# Designing a minibinder against a Puccinia coronata protein

A phenylalanine on a loop lies at the heart of this binding site, amid hydrophobic helix faces and scattered polar side chains. The target is an integrase zinc-binding domain-containing protein from Puccinia coronata f. sp. avenae.

Target sequence: MLHTSIVAAYDTDPFCVALKKVLSLREDSTIVDNLMFVDGQLVIPNTHSIQKNLINKEHVRLGHLGFIKTLTELHRKFFWTHMSRDVKNASKVCTTLPLTLLDH

Starting minibinder, 85 residues: DEFLKKFIRRKILEFKVNAIVLEELFSGSMSEEERKRFEAFLSRALNVEFDYEKEKDKGYEKIKKEIAEELKKEIKIVKESLAQQ

This is the structural model for those sequences.
């Protein structure tokens, strides 16, 4: 499931390996159930399939609302760098990709 | 306006986290294979151009600057999208 995939990927993502070592230096960061959180936001490893699935799920859940709305909801829940770029690119692809429409 | 303030706060958080992660990565001894995987990670995941052999004498300051520039580009993307609403 998503939790298992994230925890497994933490060990193969150099950013997440390093973050885990220094996470305690931040007062707003914690580990809950082997998942890293920064300011209450779940750290997502740099695994394209995981990041893509999360973006797509929010697009479908929100009825394919625009970039700002999707980004707002993802920012509330998740942390990864380059998220704004990823969401912007997915919004362009979503208007032309039939696979995202099949998830209704 | 309210969204932009939250977004900028988020980007400041991202920069601070990136900075401490980079300091940890540069503080340790890395094997040559670890350095190459780190280069690939920086190039693809953080959109930061990095060649360890070229940059080792310059330290992480160039990478830190490039991450800051990437975050500025992300703020611009959001500003443009808000203007289109």
């Amino acid at each position: 499931m998503l939790h298992t995939s994230i925890v497994a990927a933490y060990d193969t993502d150099p950013f997440c390996v390093a973050l885990k070592k220094v996470l305690s230096l931040r007062e707003d960061s914690t580990i809950v159930d082997n998942l890293m959180f920064v300011d209450g936001q779940l750290v997502i490893p740099n695994t394209h399939s995981i990041q893509k699935n999360l973006i797509n799920k929010e697009h479908v859940r929100l009825g394919h609302l625009g970039f700002i709305k999707t980004l707002t909801e993802l920012h509330r829940k998740f942390f990864w760098t380059h998220m704004s770029r990823d969401v912007k690119n997915a919004s362009k692809v979503c208007t032309t990709l039939p696979l995202t429409l099949l998830d209704h | 306006d309210e969204f932009l303030k939250k977004f900028i706060r988020r980007k400041i958080l991202e920069f601070k986290v990136n900075a401490i992660v980079l300091e940890e990565l540069f503080s340790g001894s890395m094997s040559e294979e670890e350095r190459k995987r780190f280069e690939a990670f920086l190039s693809r995941a953080l959109n930061v151009e990095f060649d360890y052999e070229k940059e080792k004498d310059k330290g992480y300051e160039k990478i830190k600057k490039e991450i800051a520039e990437e975050l500025k580009k992300e703020i611009k993307i959001v500003k443009e999208s808000l203007a289109q609403q």

Nothing here has been measured: every structure and every change in binding is a model's prediction. All swaps are in the binder. Each variant is built on and compared with the working design, meaning the best so far, which at first is the starting minibinder.

1. Are F3E, E14Y and F41L together expected to increase affinity? Prediction: No; a large decrease is expected. Binder Phe3 rests on target Ile68 and Thr72, binder Glu14 on target Phe79, and binder Phe41 on target Phe15. The variant cannot be placed reliably, perhaps because one hydrophobic contact becomes charged while another shrinks.

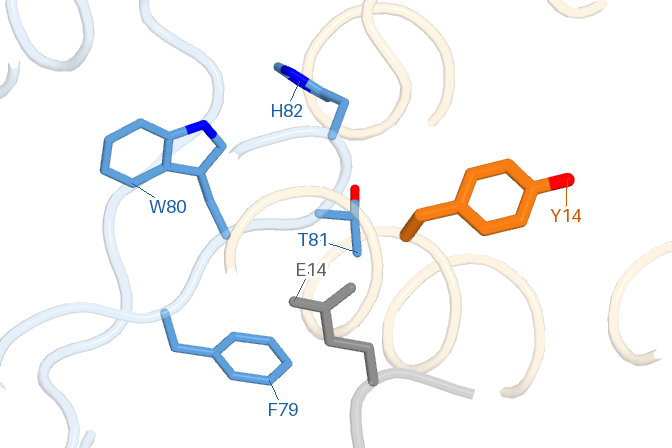
E14Y laid onto the earlier pose near target Phe79, Trp80, Thr81 and His82, with the old side chain gray, the new orange and target residues blue. Each close-up shows one of several predicted models, with close polar atoms joined by dashes; a bond that most other predictions lack is treated as absent in the text.

2. Are F3E and K11V likely to hurt the interaction? Prediction: Yes, they likely hurt it. Both alter helix 1, where binder Lys11 hydrogen-bonds to target Ser84, and no dependable pose results. Valine's side chain cannot make that bond, and glutamate probably suits the greasy target Ile68 less than phenylalanine does.

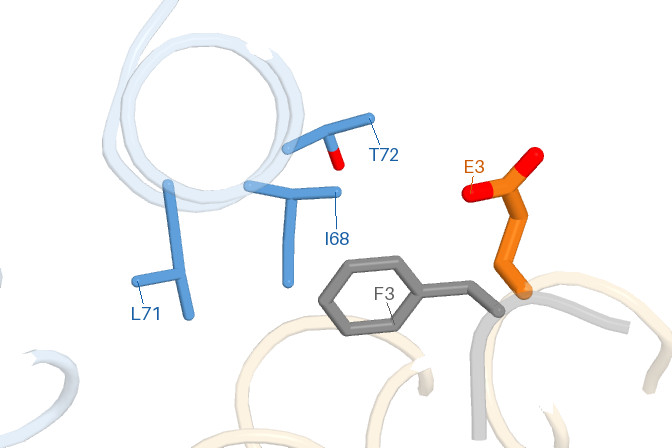
F3E beside target Ile68, Leu71 and Thr72.

3. Can I make S81A and Q84F without losing binding? Prediction: Yes, binding is expected to improve greatly. In helix 4, binder Ser81 touches target Ile68, whereas alanine touches Phe67 as well, plausibly because a methyl group suits this nonpolar patch better than a hydroxyl. Binder position 84 has no lasting contact before or after, though neither swap is tested alone. Helix 1 contacts also rearrange, gaining a hydrogen bond to target Thr81 and losing one to Ser84. This becomes the working design.

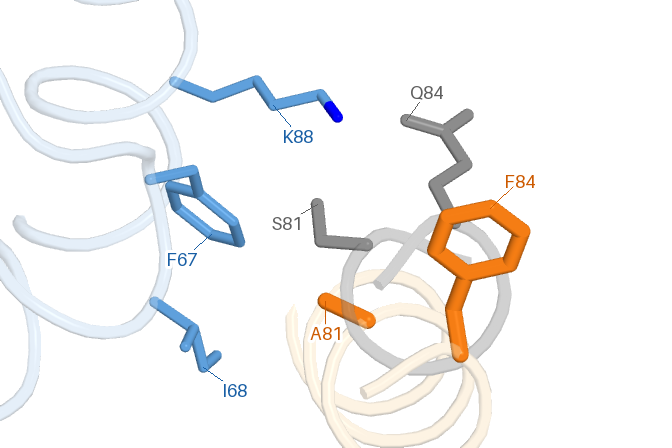
S81A and Q84F with target Phe67, Ile68 and Lys88.

4. Are F7W, R10N and F41Q expected to raise affinity? Prediction: Yes, an increase is expected. The larger ring of binder Trp7 keeps target His75 and Ser84 and adds Leu71 and Met83. Binder Asn10, though shorter than arginine, still hydrogen-bonds to target Gln41 and His75. In helix 2, binder Gln41 stays against target Phe15 and gains a hydrogen bond to Asn46. Any of these may contribute, and all three join the working design.

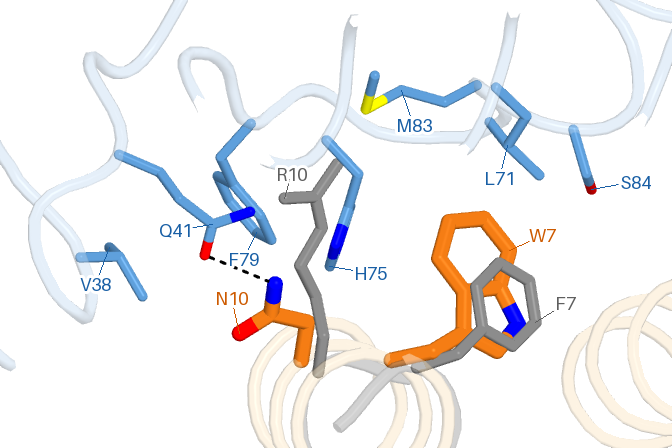
R10N and F7W among target Gln41, Leu71, His75, Phe79 and Met83.

5. Are N10Q, F38L and I77R likely to weaken the interaction? Prediction: Yes, a large loss is likely. Binder Gln10 keeps the hydrogen bond to target Gln41 but not the one to His75. Binder Arg77 gives up isoleucine's contact with target Phe67, and the pose shifts. These losses apparently outweigh the new contact between binder Leu38 and target Phe15.

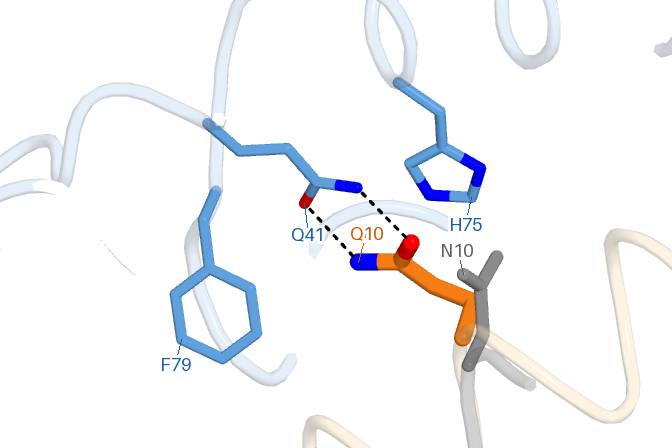
N10Q near target Gln41, His75 and Phe79, with the old binder laid onto the new pose.

6. Can I introduce E14K and R37G and keep binding? Prediction: No, modelled binding drops sharply. Binder Glu14 lies against target Phe79 and Thr81, while binder Arg37 hydrogen-bonds to the backbone of target Thr12. Reversing one charge and deleting the other side chain may both matter, but the new pose is too uncertain to tell.

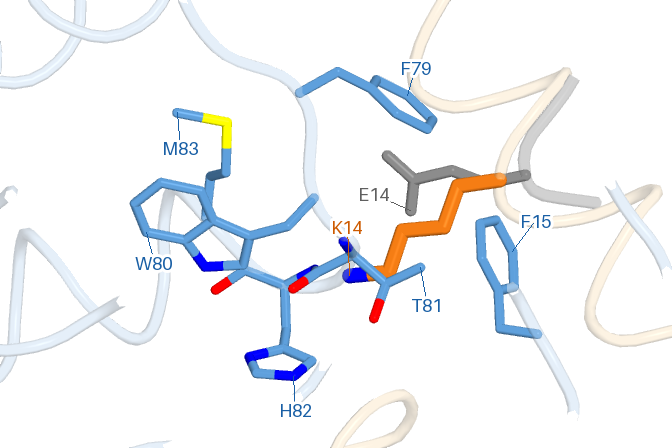
E14K laid onto the earlier pose near target Phe15, Phe79 and Thr81.

7. Are E14P, V17W and Q85G expected to strengthen binding? Prediction: No; a steep decrease is expected. Binder Val17 nestles against target Phe15, Ala18 and Leu19, and binder Gln85 touches target Ile68. The variant has no trustworthy placement. Tryptophan may crowd valine's spot, and proline may distort helix 1 where it passes target Phe79.

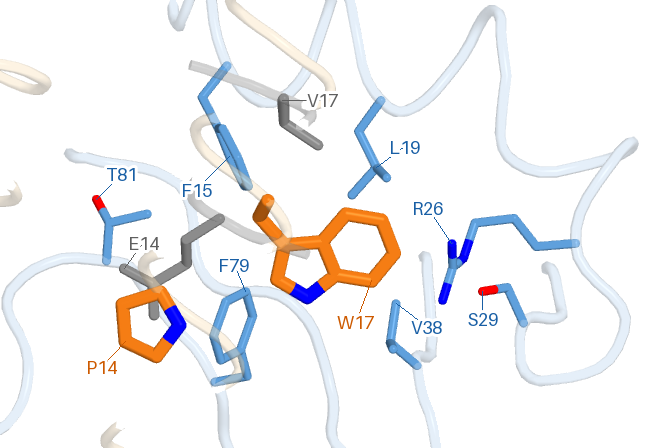
V17W and E14P with target Phe15, Leu19, Phe79 and Thr81.

8. Would N10R and R44Y hurt the interaction? Prediction: Yes, severe harm is predicted. Binder Arg44, in helix 2, lies along target Asn46 and His82, and the variant finds no convincing pose. A rigid ring may fit there poorly. Arginine at binder position 10 docked in earlier designs, so it cannot simply be too large.

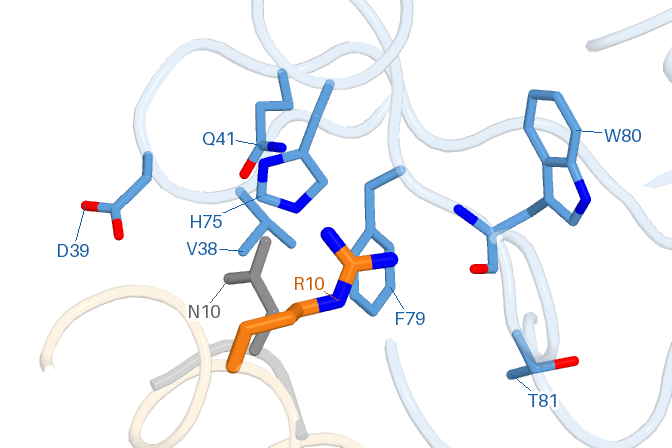
N10R laid onto the earlier pose near target Gln41, His75 and Phe79.

9. Can I use R9H, N10H and E14S without sacrificing binding? Prediction: No, binding is expected to fall steeply. Binder Arg9 forms a salt bridge with target Asp39, which a shorter, mostly neutral histidine would struggle to keep. The other swaps alter two helix 1 contacts with target Phe79. No reliable pose shows which matters most.

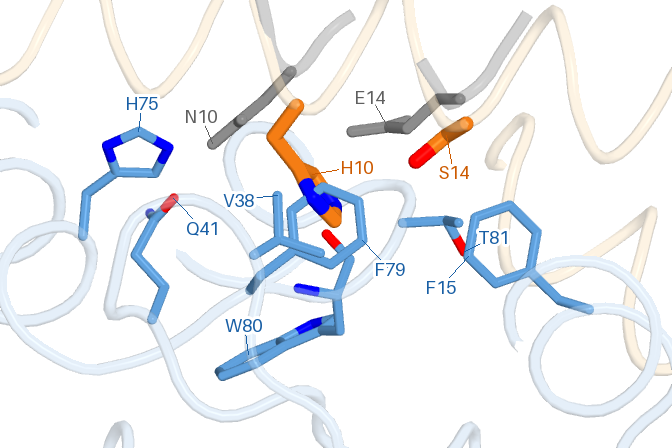
N10H and E14S laid onto the earlier pose near target Gln41, His75, Phe79 and Thr81.

10. Are Q41K and N47S expected to increase affinity? Prediction: No; a large decrease is expected. Binder Lys41 trades the hydrogen bond to target Asn46 for one to Thr81 and a salt bridge with Asp13. In a binder loop, Ser47 keeps the hydrogen bond to target Arg85 but loses asparagine's packing. These mixed changes do not explain so large a drop.

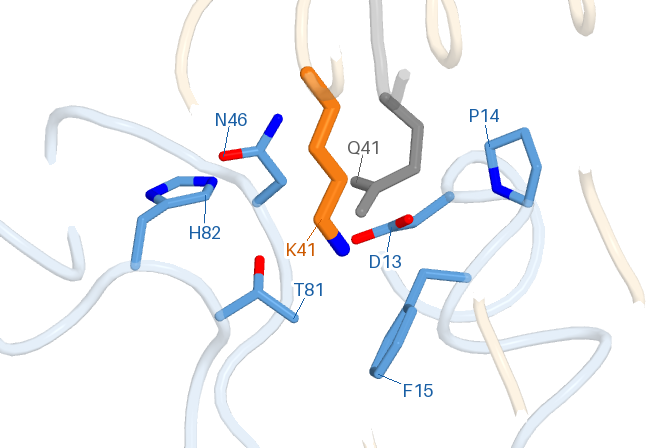
Q41K among target Asp13, Phe15, Asn46 and Thr81.

11. Are E24M and R44K likely to harm the interaction? Prediction: No, it probably stays about the same. Binder Met24 replaces a salt bridge to target Lys21 with packing. Binder Lys44 loses target Asn46 but keeps His82 and the backbone hydrogen bond to Arg85, suggesting that another long, positive side chain can serve. Neither swap is carried forward.

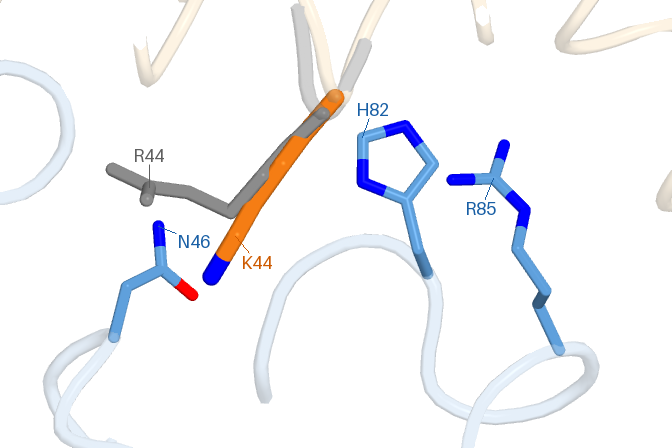
R44K beside target Asn46, His82 and Arg85.

12. Can I make W7F, R37K and E74L and retain binding? Prediction: No, computed binding falls heavily. The variant's placement is unresolved. Binder Glu74, in helix 4, hydrogen-bonds to target Ser84 and pairs with Arg85, neither of which leucine's side chain can do. The other swaps may loosen contacts with target Leu71, Met83 and Thr12.

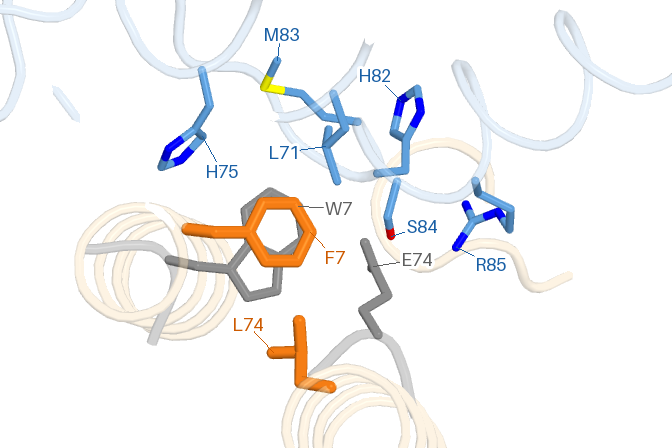
W7F and E74L laid onto the earlier pose near target Leu71, Met83, Ser84 and Arg85.

13. Are Q41K and E70K expected to improve affinity? Prediction: No; a major decrease is expected. Binder Glu70 forms a salt bridge with target Arg85, so lysine could turn attraction into repulsion. Binder Gln41's bond to target Asn46 is also at risk, though no credible pose emerges to confirm either idea.

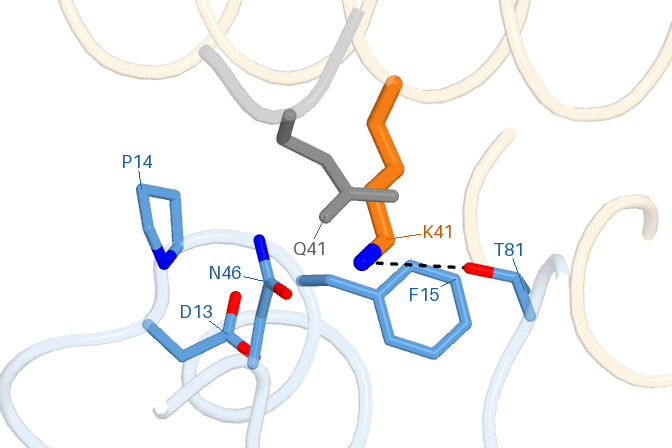
Q41K with target Asp13, Pro14, Phe15, Asn46 and Thr81.

14. Would K6Y, N10Y and A81V weaken the interaction? Prediction: Yes, it is predicted to weaken greatly. Binder Lys6 hydrogen-bonds to the backbone of target Asp39 and, like binder Asn10, touches target Gln41 and His75. The variant does not dock convincingly. Two tyrosines may overfill this polar patch, and valine may crowd target Phe67 and Ile68.

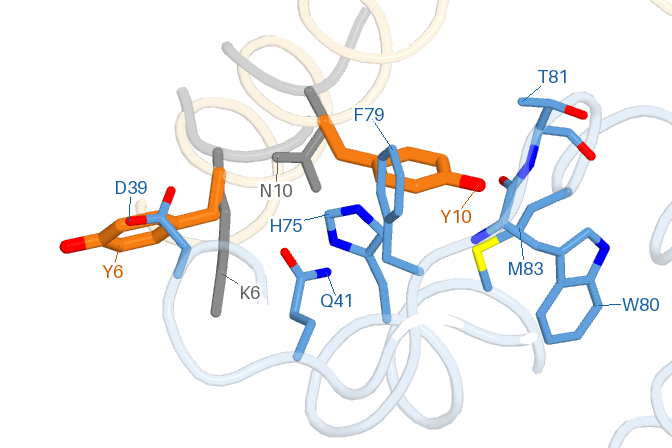
N10Y and K6Y laid onto the earlier pose near target Asp39, Gln41, His75 and Phe79.

15. Can I adopt N10R, I20V and R44K without losing binding? Prediction: No, a large drop is expected. The new contacts are uncertain. Since R44K is tolerated alongside E24M, suspicion falls on replacing binder Asn10, with its two hydrogen bonds, or shortening binder Ile20, which touches target Ala18.

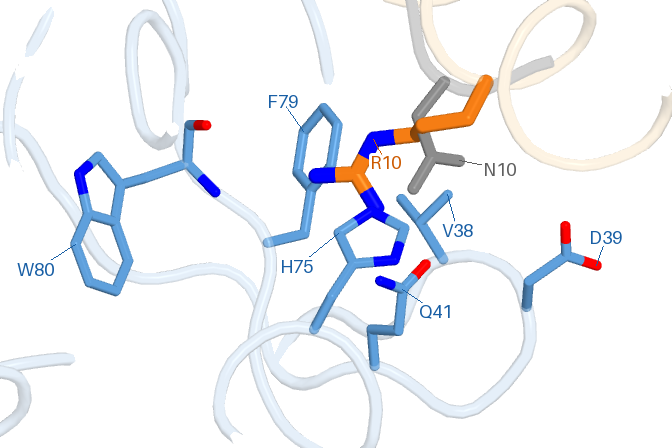
N10R laid onto the earlier pose near target Asp39, Gln41, His75 and Phe79.

16. Are L25G, R44Y and A81S expected to raise affinity? Prediction: No; a sharp decrease is expected. The model cannot settle on a pose. Binder Leu25 has no lasting target contact, but glycine could destabilize its helix. Tyrosine again replaces a flexible residue beside target His82, and serine returns a hydroxyl to the nonpolar patch at target Ile68.

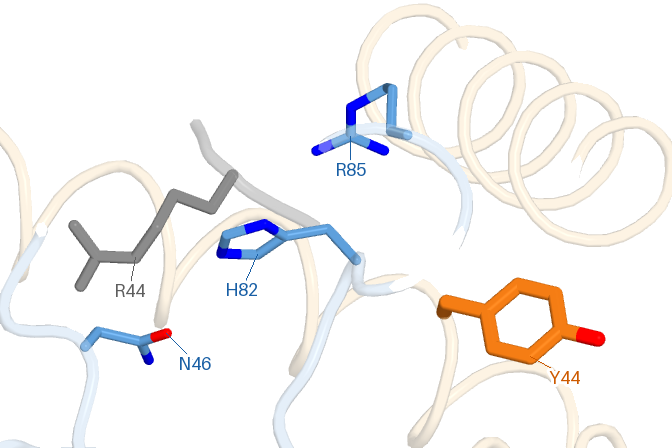
R44Y laid onto the earlier pose near target Asn46, His82 and Arg85.

17. Are R9F and R37Y likely to hurt the interaction? Prediction: Yes, they likely hurt it badly. These binder arginines reach target Asp39 and the backbone of target Thr12, respectively. Aromatic rings probably cannot reproduce those polar links, and the variant lacks a dependable pose.

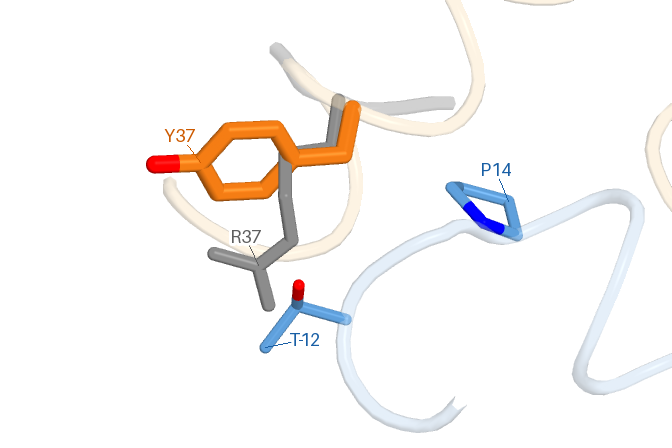
R37Y laid onto the earlier pose near target Thr12 and Pro14.

18. Can I make V21F and L82M and preserve binding? Prediction: No, predicted binding drops a long way. Binder Phe21 keeps target Pro14 and adds Phe15 and Ala18, while binder Met82 still touches target Ile68. However, binder Asn18 and Ile20 lose their packing, and binder Arg37 loses its hydrogen bond. The bigger ring seems to gain contacts at its neighbors' expense.

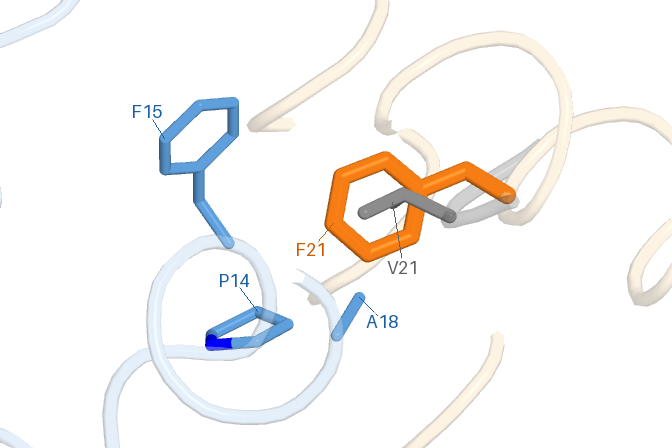
V21F against target Pro14, Phe15 and Ala18.

The best design overall is variant 4, which carries F7W, R10N, F41Q, S81A and Q84F. It has a confidently modelled interface and is predicted to bind far better than the start.

Final sequence: DEFLKKWIRNKILEFKVNAIVLEELFSGSMSEEERKRFEAQLSRALNVEFDYEKEKDKGYEKIKKEIAEELKKEIKIVKEALAFQ

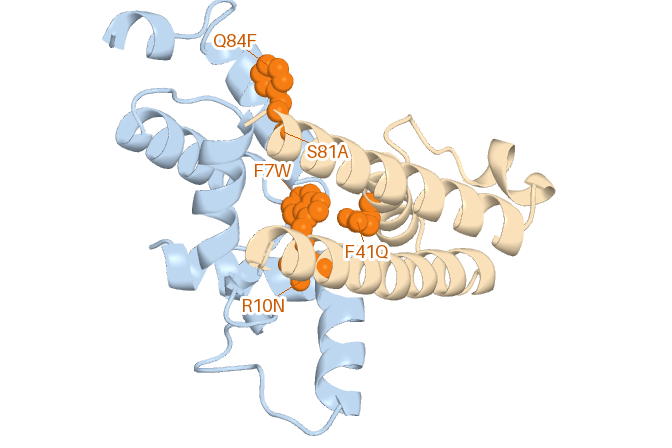
The whole final complex, with the target pale blue, the binder pale orange and side chains that differ from the start as orange spheres.

What does this target want from a binder? Because the swaps come in groups, preferences at single positions are inferences. On binder helix 1, the predictions favor aromatic Phe3 and Trp7 against target Leu71 and His75, a compact amide at position 10 for target Gln41 and His75, and binder Glu14 beside target Phe79. They also favor positive binder residues at 6 and 9 near target Asp39, and modest hydrophobic ones at 17 and 21.

On binder helix 2, the predictions favor Arg37, Gln41 and a flexible, positive residue at 44. On helix 4, they favor glutamates at 70 and 74 facing target Arg85, with binder Ile77 and Ala81 covering the patch formed by target Phe67 and Ile68. They argue against placing charges on hydrophobic patches, breaking the salt bridges to target Asp39 or Arg85, putting proline or glycine in the helices, and adding bulky rings where they would displace existing contacts.